Researcher: The target is a bacterial PemK family transcriptional regulator: MAARVNHGEIWLYRFKAPDKRRPVLVLSRQEAIPLLHTVMVAPVTSTIRDAPSQVVVGIDEGMKGPSAISLDHVQTVERSRLVQYVGALGPAKRREVCRALTIATGCV

The starting antibody Fv is: VH: QVQLVQSGAEVKKPGASVKVSCKAFGYNFLIHAIHWVRQAPGQGLEWVGWIYPNDGDTNYAQKFQGRVTMTRDTSISTAYMELSRLRSDDTAVYYCARTYFSPYRLAIWGQGTMVTVSS VL: DIQMTQSPSSVSASVGDRVTIACRASESVSFFLNWYQQRPGKAPQLLIYAASKLQSGVPSRFSGSGSGTDFTLTINSLQPEDFATYYCQQSRNDSWTFGGGTKLEIK

Structure prediction before any mutation:
């Protein structure tokens, strides 16, 4: 039932309201995922805004079309609400996400 | 104004090295990659590589691996490209260019630096 | 590296013509494809990014289309200032490549 969730994967997140599933990127470090009931995620949206804290993804990452990971909206969700694997980031996109997080958190 | 200003023209002999500078103005130097692109006379554009100024990370085109080194000095907002063991077919205009945020593209270009390699 | 092939290598056209320039990638670049214009003696200038998005300040007679491996740049109603060389460039991954260029000559 609960498939293993890994760092850098995109999953559909099931909201409490019925019939709402949205793609999210799993941000939590791999070691923490099995230890906690929650995981840190960033939403993936079809709205691309050229923002410093967005990372554009597409078919290579399992999306149907152009999408953006929004690092300004990181949140913590229950791991059990990640219901369907969508895809994963390759090394280049992982680096882009780390850079976007550095911007979003004010570390630069 | 956002701009990139490059160092002046260079004349070098085969076997030497050249170091071209690219000074950035009007934006946060740390958070935009600087790319280097060259163009031999009468030829097309050729990507050399990039540097990300905040952490100094680089990636080079396979053709230039082992001969190119990209660095930066964040205190003066300046990126550098050094090309070693020069040969005559390295004669080109060398551009620096800055990305914008994702999706990446080269929206701001330096004026170019002519490097001539001749015996 | 992903090879980018442009065609034609050169084209002559008259003012007012519609010109289409093709760019083919050796493997999918999704929509991570940019177009640049370079006038003689000048640095390149960005025209189109993400295959079809027009850069700010670029005239609306320029348009881009395509995804995956096949892309086109179209110039509608060619103007004298459009005499230049045009390059496609992929940015799918960390290693970028340019096409060989298409030189547009105005008759």

How does it sit?

Modeller: All structures and outcomes here are predictions, untested by experiment. Numbering is sequential along each chain; H: and L: mark the binder's heavy and light chains, and target residues have no prefix.

In CDR-H3, H:F101 rests on A51 and P52, while H:S102 and H:P103 join L:F31 and L:F32 around V56. Salt bridges link H:D55 and H:D57 to R99, H:R105 to D50, L:R92 to D60, and L:D94 to R95.

Researcher: L:F31, in CDR-L1, lies against V56 and P66. Does L:F31L strengthen the binder's hold?

Modeller: No, predicted binding gets weaker. Leucine keeps P66 but loses V56, suggesting that the broader ring is needed to span both. The start remains the incumbent.

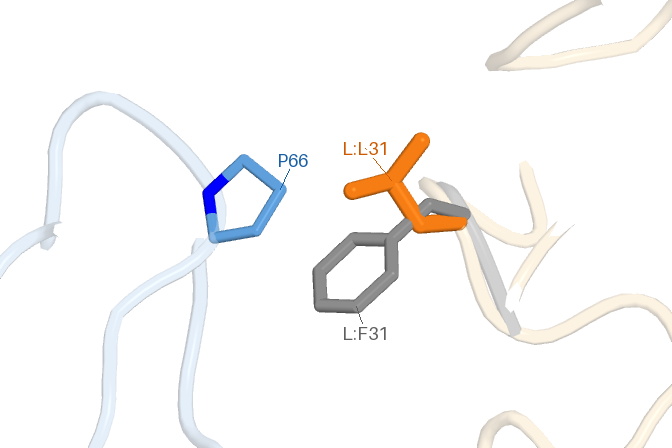
L:F31L near target P66, with the old binder laid onto the new pose, the old side chain gray, the new orange and the target blue. In every panel, a dashed line is a polar contact in that particular model; a bond that most other predictions lack is treated as absent in the text.

Researcher: H:N54, in CDR-H2, grazes V108. Does H:N54R, with H:F101H and L:F31Y at those two ring contacts, impair binding?

Modeller: Yes, predicted binding is severely impaired. This candidate has no reliable pose, so contacts cannot show which edit is responsible.

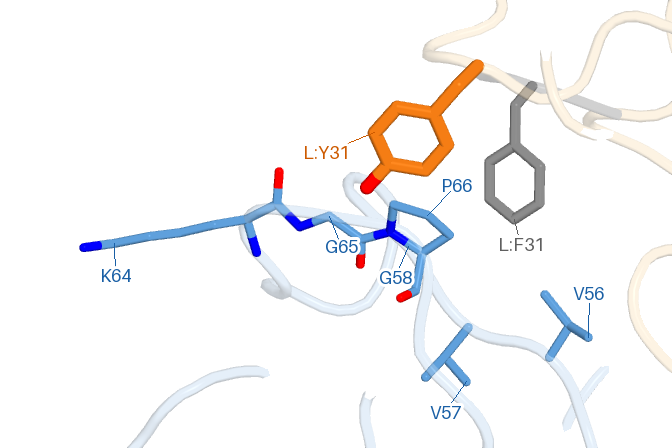
L:F31Y with target V56, V57, G58, K64, G65 and P66.

Researcher: L:F32 touches V56. With L:F32E, would the binder hold on more firmly?

Modeller: Yes, more firmly in the model. Glutamate still touches V56 and adds a salt bridge to K93, which probably outweighs losses elsewhere, including the H:D55 bridge to R99. This candidate becomes the incumbent.

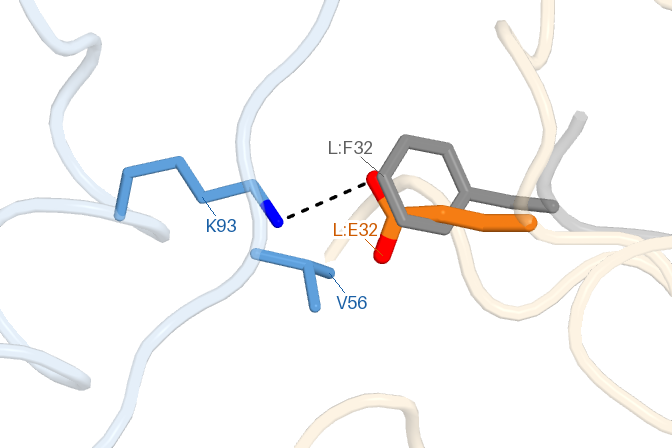
L:F32E with target V56 and K93.

Researcher: L:D94, in CDR-L3, touches A92 and pairs with R95. Does L:D94I, with H:N54S near V108 and the reversal L:E32F, strengthen binding?

Modeller: No, computed binding gets much weaker. L:F32 keeps only V56, L:I94 merely brushes A92 and R95, and H:S54 has no stable contact. Losing the bridges to K93 and R95 is a likely cause, though the edits are not separated.

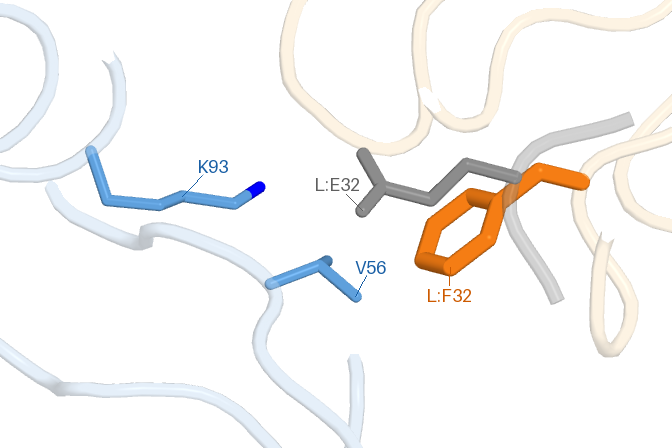
L:E32F with target V56 and K93.

Researcher: In the incumbent, H:F101 contacts A51, P52 and I103. Does H:F101I cost us anything?

Modeller: Yes, some predicted binding is lost. Isoleucine reaches only P52. A flat ring may suit this surface better than a branched side chain.

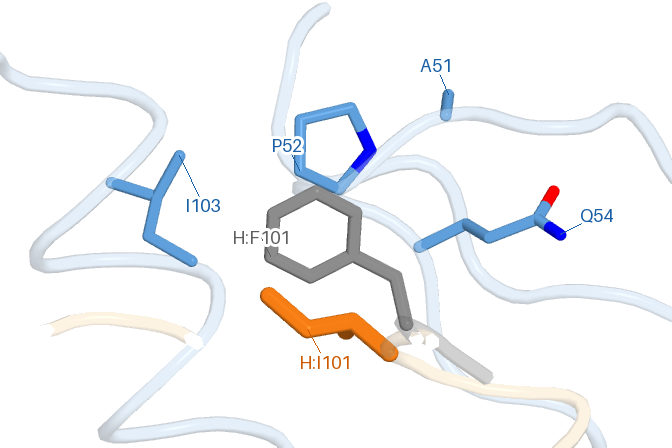
H:F101I with target A51, P52, Q54 and I103.

Researcher: H:P103 sits against I48 and V56. Is binding enhanced by H:P103Y?

Modeller: No, it is greatly diminished in the prediction. Tyrosine keeps I48 but loses V56, and neighbouring H:S102 trades Q54 and V55 for D50 and A51. The loop seems to rearrange at the expense of covering V56.

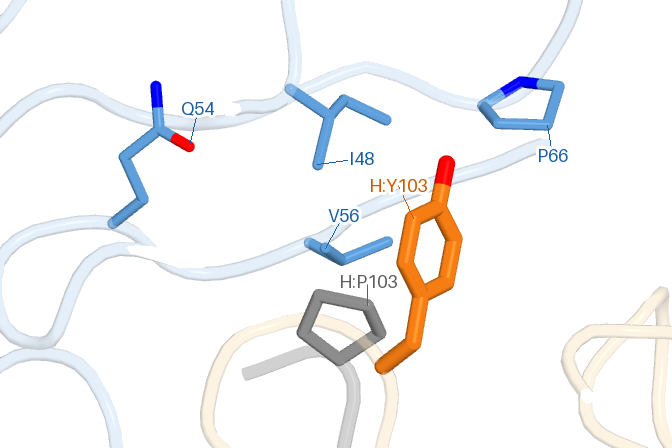
H:P103Y with target I48, Q54, V56 and P66.

Researcher: Back at the ring on A51, P52 and I103, does H:F101Y strengthen the hold?

Modeller: No, modelled binding stays roughly where it was. Tyrosine retains A51 and P52 without I103, consistent with the ring mattering more than that contact. The incumbent stays.

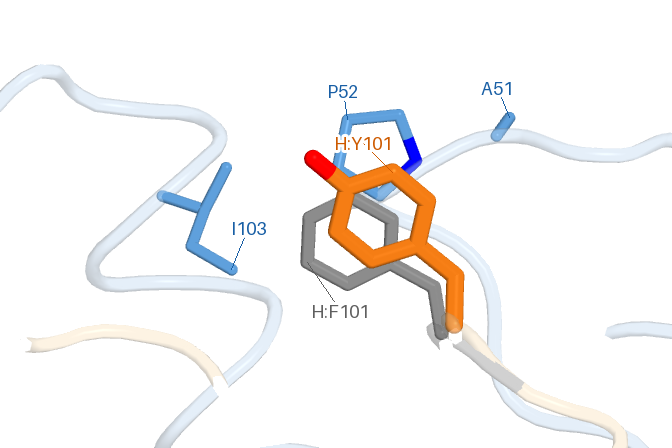
H:F101Y with target A51, P52 and I103.

Researcher: Does H:P103M, replacing the proline on I48 and V56, impair binding?

Modeller: Yes, predicted binding is impaired. Methionine touches I48 and D50, and its backbone hydrogen-bonds to D50. That apparently fails to make up for losing V56.

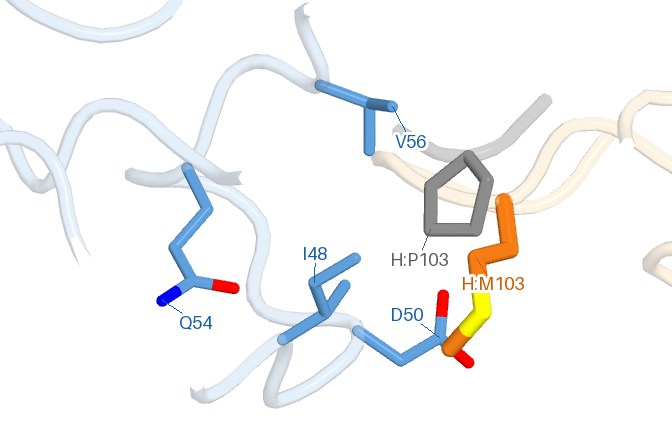
H:P103M with target I48, D50, Q54 and V56.

Researcher: H:Y104 hydrogen-bonds to E96, and L:R92 pairs with D60 and E61 but sits near positive K93. With H:Y104K, L:R92Y and H:F101Y together, would the hold be firmer?

Modeller: Yes, it is predicted to be firmer. H:K104 forms a salt bridge with E96, though it lies near K93. L:Y92 lies against D60, E61 and K93 and hydrogen-bonds to E61, while H:Y101 touches P52, R99 and I103. The new bridge and relief of the arginine's repulsion may both help, but no edit earns sole credit. All three enter the incumbent.

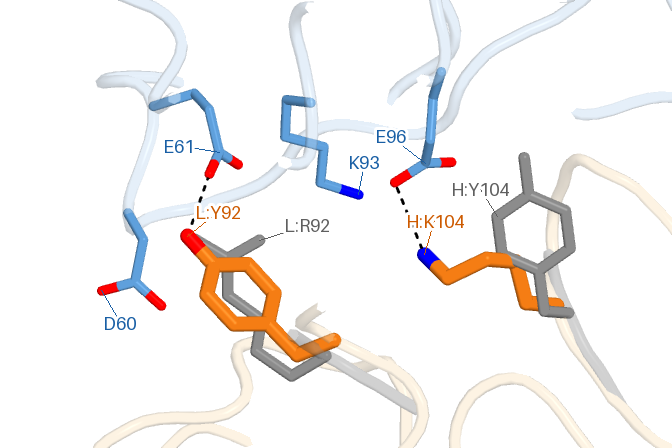
L:R92Y and H:Y104K with target D60, E61, K93 and E96.

Researcher: H:Y52, like H:Y101, leans on R99, and H:R105 pairs with D50. Do H:Y52P, H:Y101T and H:R105L strengthen binding?

Modeller: No, computed binding gets far weaker. H:P52 hardly reaches R99, H:L105 only skims D50, and H:T101 hydrogen-bonds to the backbone of target P52. Removing two rings and a salt bridge together probably strips away too much.

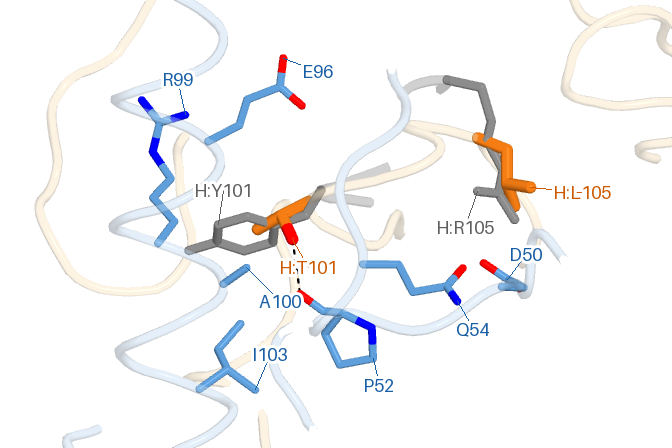
H:Y101T and H:R105L with target residues including D50, P52, R99 and I103.

Researcher: H:P103 still touches I48 and V56. Does H:P103Y cost us anything in the present incumbent?

Modeller: No, it gains predicted binding and is carried forward. Tyrosine now covers I48, D50 and V56, with a backbone hydrogen bond to D50. H:S102 also bonds to D50 through its backbone, giving up its bonds to Q54 and V56. Earlier this edit lost V56, so the three intervening edits plausibly let the loop seat the ring differently.

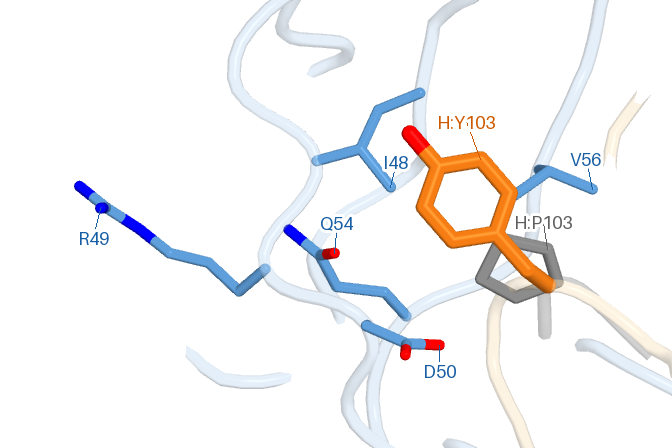
H:P103Y with target I48, R49, D50, Q54 and V56.

Researcher: Now H:N54 grazes V108, H:Y101 touches P52, and L:Y92 spans D60, E61 and K93. Is binding enhanced by H:N54H, H:Y101F and L:Y92H?

Modeller: No, it is diminished in the model. H:H54 settles against V108 and H:F101 against A51 and P52, but L:H92 makes only a hydrogen bond to D60. Losing the broad contact of L:Y92 may explain it, though that edit is not isolated.

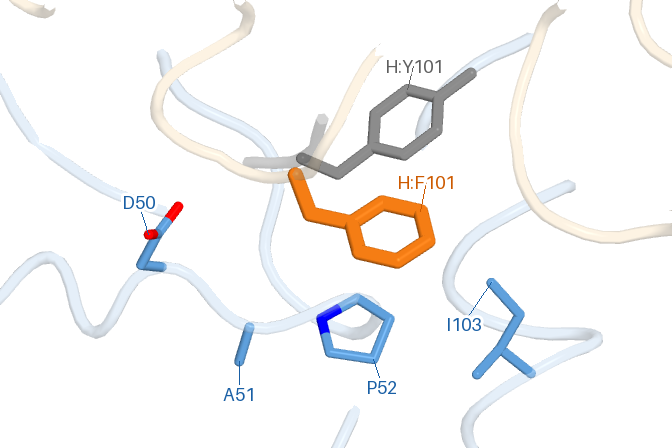
H:Y101F with target D50, A51, P52 and I103.

Researcher: H:D57 pairs with R99, H:S102 touches Q54 and makes backbone bonds to D50 and A51, and L:F31 covers V56 and P66. Do H:D57Y, H:S102Q and L:F31T strengthen the hold?

Modeller: No, expected binding gets much weaker, and no trustworthy pose emerges. Lost charge, crowding or the missing ring could each contribute.

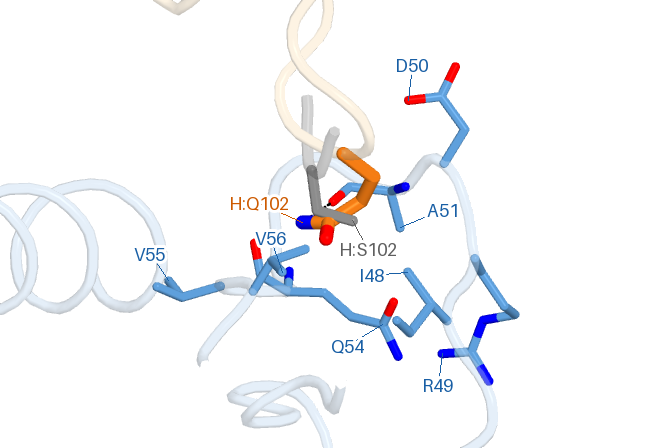
H:S102Q with target I48, R49, D50, A51, Q54, V55 and V56.

Researcher: Does H:S102K alone, at that serine beside D50, A51 and Q54, impair binding?

Modeller: Yes, predicted binding is badly impaired, again with no dependable pose. Since the backbone lies so close to the target here, a long, charged side chain probably has no room.

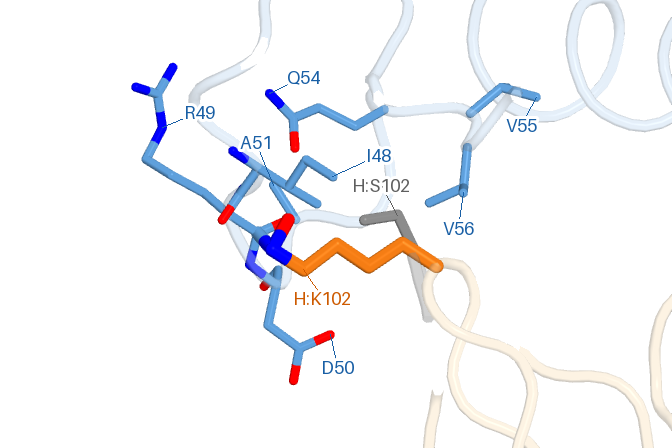
H:S102K with target I48, R49, D50, A51, Q54, V55 and V56.

Researcher: H:Y103 covers I48, D50 and V56. With H:Y103R, would the binder hold more firmly?

Modeller: No, far less firmly by prediction. Arginine keeps I48 and D50, including the backbone bond, but loses V56, as do L:F31 and L:E32. Uncovering that hydrophobic side chain is the likely cost.

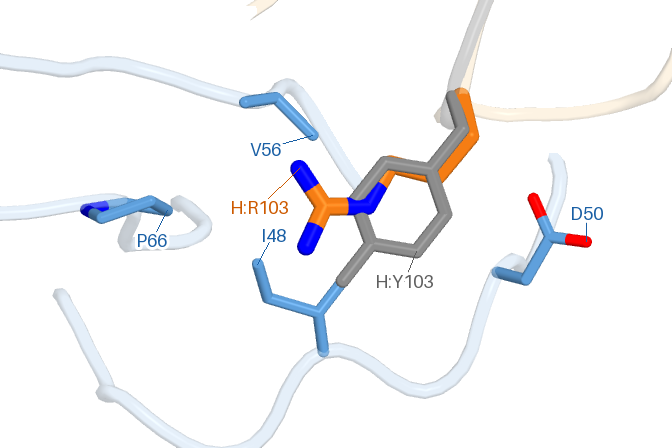
H:Y103R with target I48, D50, V56 and P66.

Researcher: Which candidate is best overall?

Modeller: The one carrying L:F32E, L:R92Y, H:F101Y, H:P103Y and H:Y104K, which has a confidently modelled interface and far better predicted binding than the start. Its sequence is: VH: QVQLVQSGAEVKKPGASVKVSCKAFGYNFLIHAIHWVRQAPGQGLEWVGWIYPNDGDTNYAQKFQGRVTMTRDTSISTAYMELSRLRSDDTAVYYCARTYYSYKRLAIWGQGTMVTVSS VL: DIQMTQSPSSVSASVGDRVTIACRASESVSFELNWYQQRPGKAPQLLIYAASKLQSGVPSRFSGSGSGTDFTLTINSLQPEDFATYYCQQSYNDSWTFGGGTKLEIK

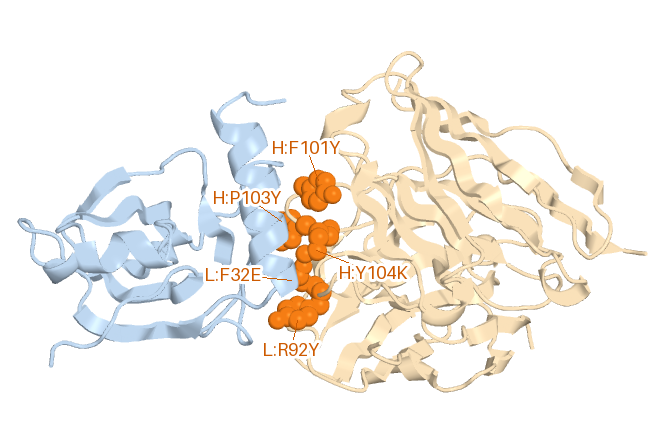
The final complex, with the target pale blue, the binder pale orange and side chains that differ from the start as orange spheres.

Researcher: What does this target want from a binder?

Modeller: The predictions favor keeping V56 covered, with phenylalanine at L:31 and a residue at H:103 that reaches both I48 and V56. Proline does that; tyrosine improves on it once H:Y101, H:K104 and L:Y92 are present, but does much worse without them. Nearby, they favor phenylalanine or tyrosine at H:101 and a small serine at H:102.

Around this patch they favor complementary charges, most clearly L:E32 against K93. H:K104 against E96, H:R105 against D50, H:D57 against R99 and L:D94 against R95 fit the pattern, while neutral L:Y92 suits the mixed charges of D60, E61 and K93, though these rest on combined edits. The predictions argue against shrinking the rings at L:31 and H:101, putting a long side chain at H:102, or making any edit at H:103 that gives up V56.